The target is an enamine/imine deaminase from bacteria: MTKQAIETAKAPSAIGTYSQAVRAGSTVYLSGQIGLEPESMQMAEGIEAQTRRVFDNLRAVAEAAGGSLDGMVKLTVYLTDLAHFPRINEIMAEYFRKPYPARAAVGVAALPRGAMVEIEGVMALP

The starting antibody, heavy chain and light chain: VH: EVQLQESGPSLVKPSQTLSLTCSVTGDSIDLVFWNWIRKFPGNKLEYMGYIFDTGSTLYSPSLKSRISITRDTSKNQHYLQLNSVTSEDTATYYCASYIPGKPGALEYWGQGTTLTVSS VL: DIVMTQSHKFMSTSVGHRVSITCKASQDISYHLAWYQQKPGQSPKLLIYWASRRNTGVPDRFTGSGSGTDFTLTISNVQSEDLADYFCQQHLLSSRTFGGGTKLEIK

Both the structures described here and the verdicts on whether a change strengthens, weakens or preserves binding are computed, not measured.

### Trial 1: heavy-chain P103D

Would you expect heavy-chain P103D to destabilise the antibody–target complex? Pro103 lies in CDR-H3, where it rests against target Glu94 and Tyr95. The change swaps a compact, nonpolar residue for a negatively charged one.

No, the complex is predicted to become more stable, by a plain margin, and Asp103 is carried forward. Yet Asp103 makes no steady contact with the target. Heavy-chain Tyr50 now packs against Glu90, but the contacts don't really explain the gain.

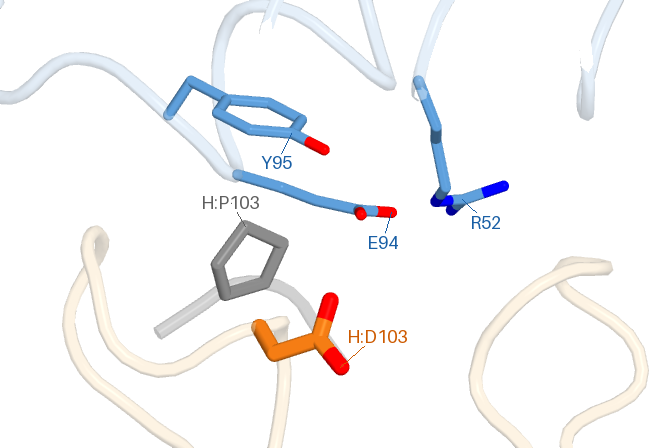
Close-up of heavy-chain P103D with target residues Arg52, Glu94 and Tyr95; the old side chain is gray, the new one orange and the target's residues blue. Throughout, dashed lines are the polar contacts of just the one model drawn; some don't hold up in repeat predictions, and the text doesn't count them.

### Trial 2: heavy-chain L58N and G101V

Imagine a version of this antibody that differs from the best design so far only by heavy-chain L58N and G101V. How would its affinity compare? Leu58, in CDR-H2, only grazes target Arg87. Gly101, in CDR-H3, pairs backbone to backbone with target Glu94 through a hydrogen bond.

Its predicted affinity is far lower, so neither change is kept. The model finds no reliable placement for this variant, so no new contacts can be read. Valine's extra bulk may not fit where glycine met the target so closely, though the two changes are not separated.

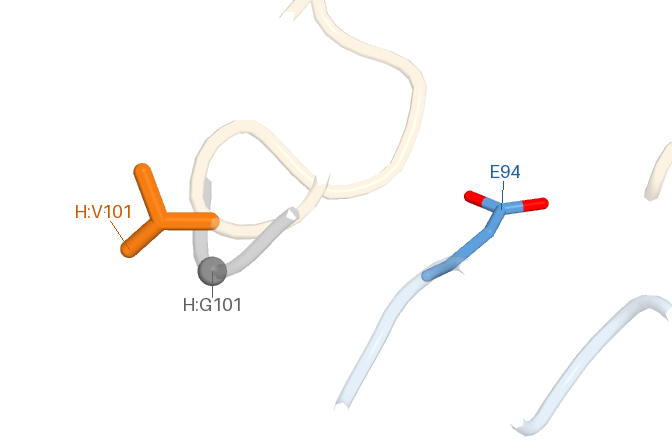
Close-up of heavy-chain G101V with target residue Glu94.

### Trial 3: heavy-chain P100V, light-chain L93Y and S94R

Are heavy-chain P100V, light-chain L93Y and light-chain S94R worth making together? Pro100 packs against target Phe96 and Arg97. In CDR-L3, Leu93 makes slight contact with Glu48 and Arg52, while Ser94 hydrogen-bonds to Glu48 and Arg52 and also reaches Glu48 through its backbone.

Probably not; a large fall in binding is predicted, and the best design so far stands. Val100 keeps its neighbours and adds Tyr95, and Tyr93 merely brushes Glu45. Arg94 forms a salt bridge with Glu48 but sits near Arg87, a like charge. That repulsion may contribute, but the trial cannot assign blame.

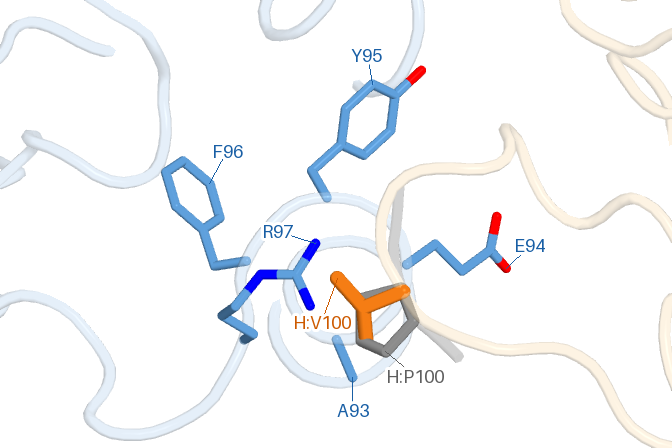
Close-up of heavy-chain P100V with target residues Ala93, Glu94, Tyr95, Phe96 and Arg97.

### Trial 4: heavy-chain S56R and D103P, light-chain L92W

Briefly: what do heavy-chain S56R, heavy-chain D103P and light-chain L92W do to binding? Ser56, in CDR-H2, hydrogen-bonds to target Glu90. Asp103 has no steady contact. Leu92, in CDR-L3, packs on Ala49 and makes a backbone hydrogen bond to Arg52.

Together they are predicted to improve it plainly, and all three are carried forward. Arg56 forms a salt bridge with Glu90 and packs on it and Pro86, despite lying near Arg87. Pro103 again meets Glu94 and Tyr95. Trp92 keeps Leu92's contacts and spreads onto Arg52 and Arg53. More charge pairing and a larger aromatic surface may both help, but no single change can take the credit.

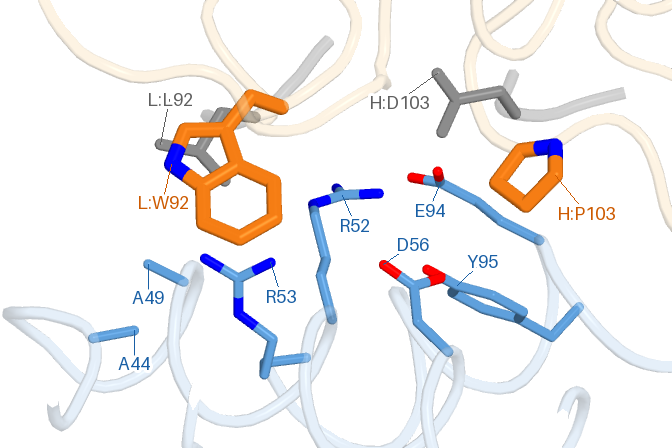
Close-up of light-chain L92W and heavy-chain D103P with target residues Ala44, Ala49, Arg52, Arg53, Asp56, Glu94 and Tyr95.

### Trial 5: heavy-chain D30R and G104T, light-chain D28R

Following heavy-chain D30R, heavy-chain G104T and light-chain D28R, how does the antibody compare with the best design so far? Asp30, in CDR-H1, forms a salt bridge with target Arg97. Gly104 makes a backbone hydrogen bond to Glu94. Light-chain Asp28, in CDR-L1, just reaches Arg53.

It is predicted to bind less well, and the changes are dropped. Arg30 now faces Arg97, so attraction becomes repulsion, a likely part of the loss. Thr104 packs on Glu94 without the backbone bond. Light-chain Arg28 gains a salt bridge with Glu37, which evidently does not make up the difference.

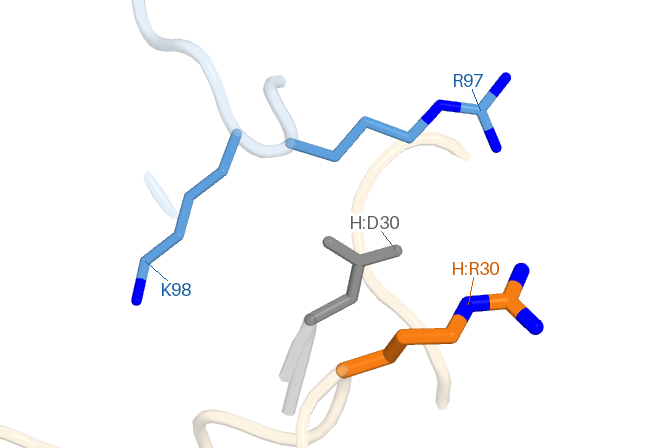
Close-up of heavy-chain D30R with target residues Arg97 and Lys98.

### Trial 6: heavy-chain Y50G and F52P

Would you expect heavy-chain Y50G and F52P to destabilise the complex? Both residues belong to CDR-H2. Tyr50 hydrogen-bonds to target Arg87 and Glu90; Phe52 packs on Glu90 and Ala93.

Yes, strongly so by prediction, and the best design so far is unchanged. No dependable arrangement emerges from which to read new contacts. Losing two aromatic side chains at once probably strips away too much contact surface, though their shares remain unknown.

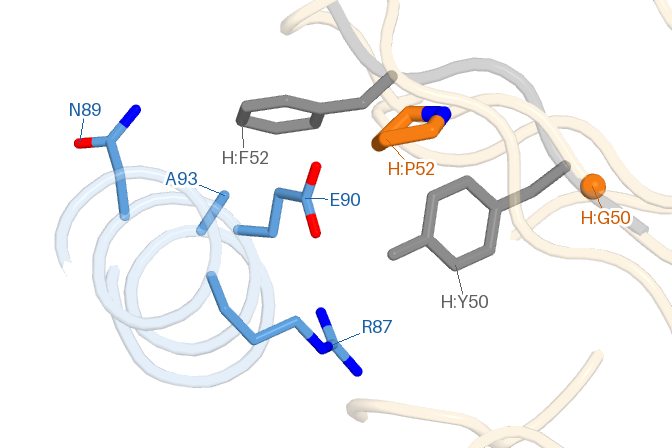
Close-up of heavy-chain F52P and Y50G with target residues Arg87, Asn89, Glu90 and Ala93.

### Trial 7: heavy-chain Y50L, L58I and G101E

Imagine the best design so far with only heavy-chain Y50L, L58I and G101E added. How would its affinity compare? Tyr50 hydrogen-bonds to target Arg87 and Glu90, Leu58 touches Glu48 and Arg87 lightly, and Gly101 shares a backbone-to-backbone hydrogen bond with Glu94.

Much lower affinity is predicted, and nothing is carried forward. Again the modelled placement is too uncertain to list contacts. Leucine cannot replace tyrosine's hydrogen bonds, and a glutamate at 101 would bring negative charge towards Glu94; either could matter.

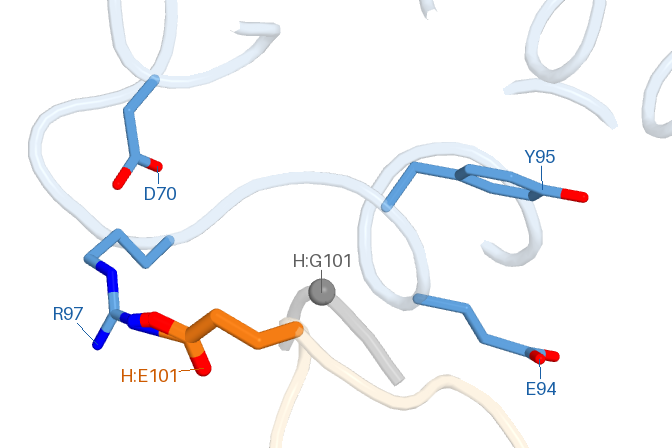
Close-up of heavy-chain G101E with target residues Asp70, Glu94, Tyr95 and Arg97.

### Trial 8: heavy-chain D30N, light-chain Y31F and H32R

Is it worth combining heavy-chain D30N with light-chain Y31F and H32R? Asp30 holds its salt bridge with target Arg97. In CDR-L1, Tyr31 packs on Asp56 and hydrogen-bonds to Arg59, while His32 packs on and hydrogen-bonds to Asp56.

Probably not: binding is predicted to drop sharply, and the earlier residues stay. Asn30 hydrogen-bonds to the backbone of Lys98 instead. Phe31 still packs on Asp56 but loses the bond to Arg59. Arg32 gains a salt bridge with Asp56 and a hydrogen bond to Tyr95, yet lies near Arg52. The lost charge pair at 30 and the new repulsion at 32 are plausible costs, not separable ones.

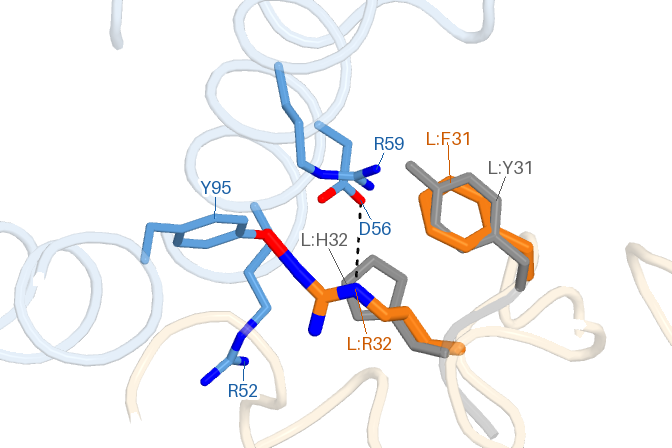
Close-up of light-chain H32R and Y31F with target residues Arg52, Asp56, Arg59 and Tyr95.

### Trial 9: heavy-chain Y50F, light-chain H91Y

Briefly: heavy-chain Y50F with light-chain H91Y, and binding? Tyr50 hydrogen-bonds to target Arg87 and Glu90. His91, in CDR-L3, has only a slight contact with Arg52.

The pair is predicted to impair it, and the best design so far holds. Phe50 stays near Arg87 and Glu90 but contacts them weakly, while Tyr91 does little more than His91 did. Phenylalanine is aromatic but lacks the hydroxyl, so the missing hydrogen bonds are a reasonable suspect.

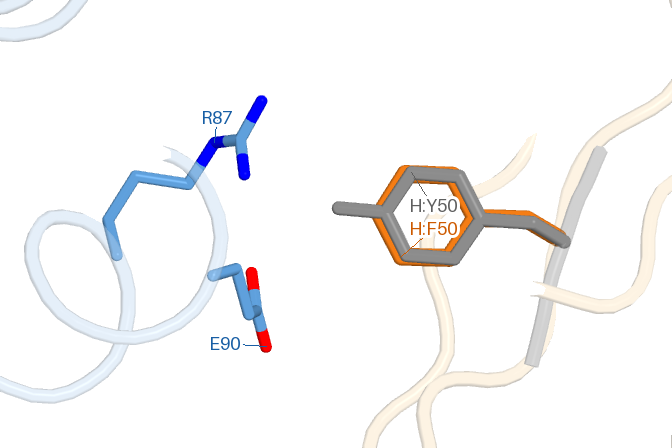
Close-up of heavy-chain Y50F with target residues Arg87 and Glu90.

### Trial 10: light-chain S94D

Following light-chain S94D alone, how does the antibody compare with the best design so far? Ser94 hydrogen-bonds to target Glu48 and Arg52, and its backbone also bonds to Glu48.

It is predicted to bind far worse, and Ser94 remains. Asp94 makes a salt bridge with Arg87 but sits close to Glu48, another negative charge. That repulsion, with the loss of serine's hydrogen bonds, probably outweighs the new pairing.

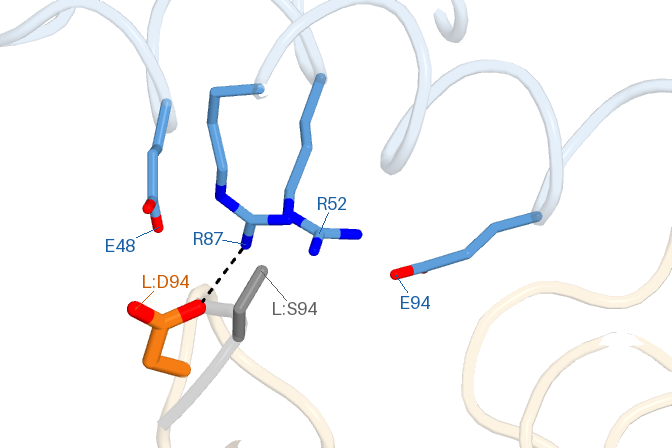
Close-up of light-chain S94D with target residues Glu48, Arg52, Arg87 and Glu94.

### Trial 11: heavy-chain F52H, light-chain R53Y and W92Y

Would you expect heavy-chain F52H, light-chain R53Y and light-chain W92Y to destabilise the complex? Phe52 packs on target Glu90 and Ala93. Arg53, in CDR-L2, forms a salt bridge with Glu63 but is near Arg59. Trp92 packs on Ala49, Arg52 and Arg53, with a backbone hydrogen bond to Arg52.

Yes, a large loss of stability is predicted, and all three changes are set aside. His52 and Tyr53 make only faint contacts. Tyr92 keeps Ala49 and the backbone bond but no longer packs on the two arginines. Reduced packing is a likely theme, though its source cannot be isolated.

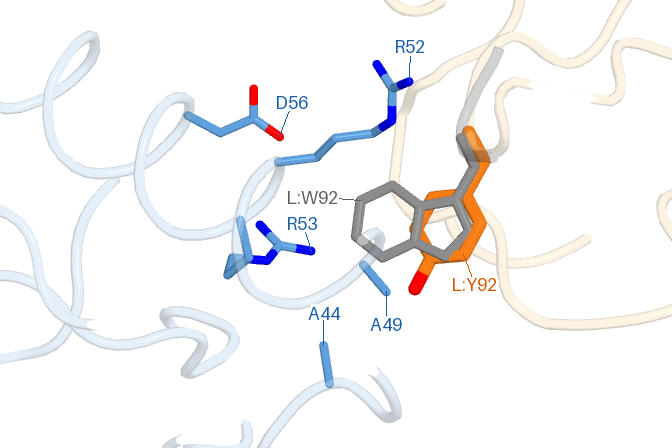
Close-up of light-chain W92Y with target residues Ala44, Ala49, Arg52, Arg53 and Asp56.

### Trial 12: light-chain Y31N and H32Y

Imagine the best design so far with only light-chain Y31N and H32Y added. How would its affinity compare? Tyr31 packs on target Asp56 and hydrogen-bonds to Arg59; His32 packs on and hydrogen-bonds to Asp56.

Higher affinity is predicted, by a plain margin, and both changes are carried forward. Asn31 has no steady contact, but Tyr32 packs on Arg52 and Asp56 and hydrogen-bonds to Asp56 and Tyr95. The larger aromatic ring with its polar hydroxyl may compensate for what position 31 gives up.

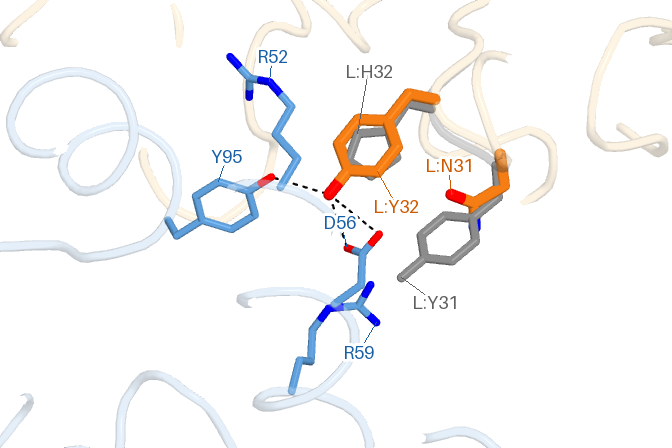
Close-up of light-chain H32Y and Y31N with target residues Arg52, Asp56, Arg59 and Tyr95.

### Trial 13: heavy-chain F52G

Is heavy-chain F52G worth making on its own? Phe52 packs on target Glu90 and Ala93.

Probably not; binding is predicted to fall, and Phe52 stays. Gly52 has no steady contact with the target, and Asp30's salt bridge and Tyr50's bond to Arg87 disappear too. With no side chain to fill the space, glycine likely gives up useful packing.

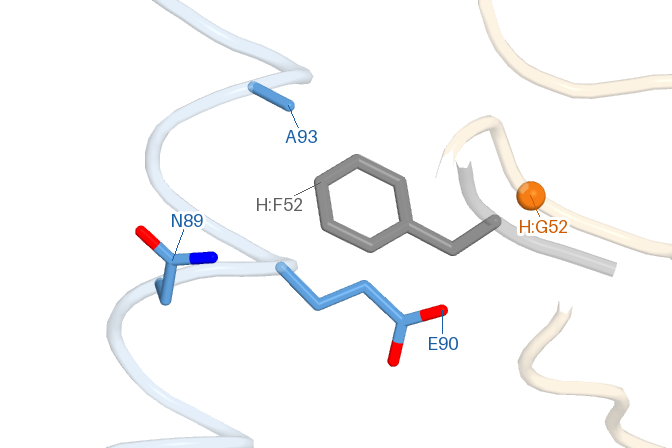
Close-up of heavy-chain F52G with target residues Asn89, Glu90 and Ala93.

### Trial 14: heavy-chain P103V

Briefly: heavy-chain P103V and binding? Pro103 packs on target Glu94 and Tyr95.

It is predicted to impair binding, so proline is retained. Val103 packs on the same two residues, but neighbouring Gly104 loses its backbone hydrogen bond to Glu94. That may be part of the cost; the contacts at 103 itself do not explain it.

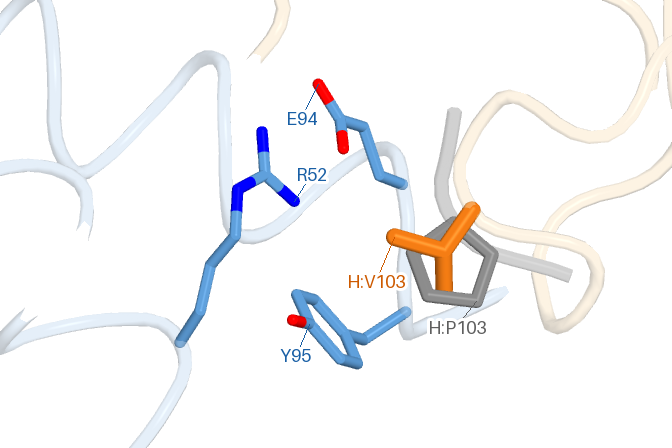
Close-up of heavy-chain P103V with target residues Arg52, Glu94 and Tyr95.

### Trial 15: heavy-chain G101D, light-chain Y32F

Following heavy-chain G101D and light-chain Y32F, how does the antibody compare with the best design so far? Gly101 has its backbone-to-backbone hydrogen bond with target Glu94. Tyr32 packs on Arg52 and Asp56 and hydrogen-bonds to Asp56 and Tyr95.

Much worse binding is predicted, and neither change is kept. Asp101 gains a salt bridge with Arg97 but loses the backbone pairing. Phe32 still packs on Asp56 and Tyr95, without hydrogen bonds, as expected once the hydroxyl is gone. Both losses may count.

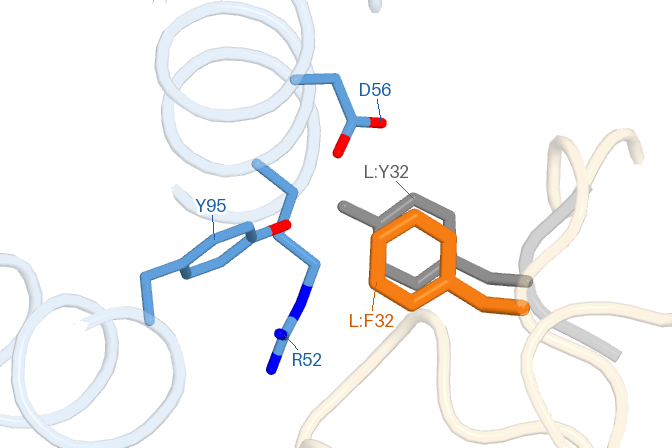
Close-up of light-chain Y32F with target residues Arg52, Asp56 and Tyr95.

### Trial 16: heavy-chain Y50N, light-chain W50Y and R96Q

Would you expect heavy-chain Y50N, light-chain W50Y and light-chain R96Q to destabilise the complex? Heavy-chain Tyr50 hydrogen-bonds to target Arg87 and Glu90 and packs on Glu90. Light-chain Trp50 packs on Arg59. Arg96 forms a salt bridge with Glu94, though it is near Arg52.

Yes, a plain loss is predicted, and the best design so far is kept. Asn50 and Gln96 have no steady contacts, while light-chain Tyr50 hydrogen-bonds to Arg59. Gln96 is uncharged and cannot maintain the salt bridge, one likely contributor among three changes.

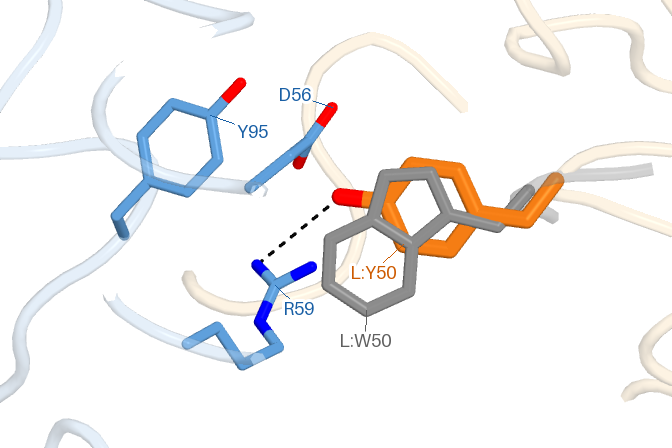
Close-up of light-chain W50Y with target residues Asp56, Arg59 and Tyr95.

### The final design

The overall best is the design from trial 12, predicted to bind far better than the start. It differs from it by heavy-chain S56R and light-chain Y31N, H32Y and L92W: VH: EVQLQESGPSLVKPSQTLSLTCSVTGDSIDLVFWNWIRKFPGNKLEYMGYIFDTGRTLYSPSLKSRISITRDTSKNQHYLQLNSVTSEDTATYYCASYIPGKPGALEYWGQGTTLTVSS VL: DIVMTQSHKFMSTSVGHRVSITCKASQDISNYLAWYQQKPGQSPKLLIYWASRRNTGVPDRFTGSGSGTDFTLTISNVQSEDLADYFCQQHWLSSRTFGGGTKLEIK

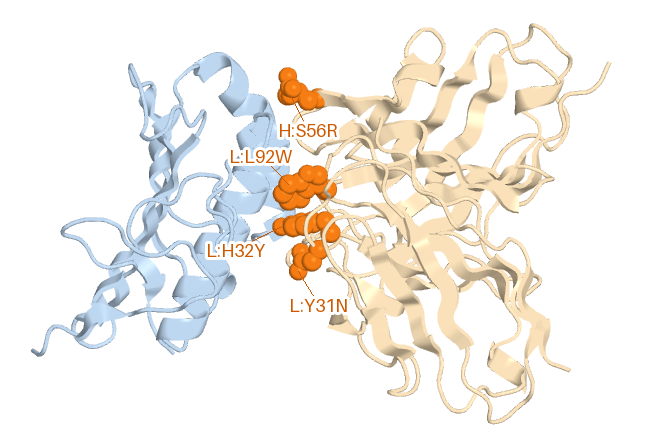
The whole final complex, with the target pale blue, the antibody pale orange and the side chains that differ from the start shown as orange spheres.

### What this target wants from a binder

The predictions favor a binder that matches the target's crowded mix of arginines and glutamates. On the heavy chain, they favor an aromatic residue with a hydroxyl at 50 and a large aromatic one at 52. Every replacement tried at either position accompanies a loss, although only F52G is tested alone. Glycine at 101 looks valuable for its backbone pairing with Glu94: valine, glutamate and aspartate all appear in losing combinations. A negative charge at 30 suits Arg97, and Arg56 suits Glu90, but neither effect is isolated.

Position 103 is less settled. Aspartate beats proline in the original setting, proline returns within a winning trio, and valine alone loses later.

On the light chain, small, neutral Ser94 is favored: aspartate alone is predicted to be very costly, and arginine fares badly in company. Broad aromatic residues look suitable at 32 and 92, with tyrosine's hydroxyl probably useful at 32. Arg96 offers a charge partner for Glu94.

Avoid placing like charges together, trimming the aromatic contacts, or adding bulk at heavy-chain 101. A new salt bridge is not enough by itself: several losing variants gain one while giving up other contacts.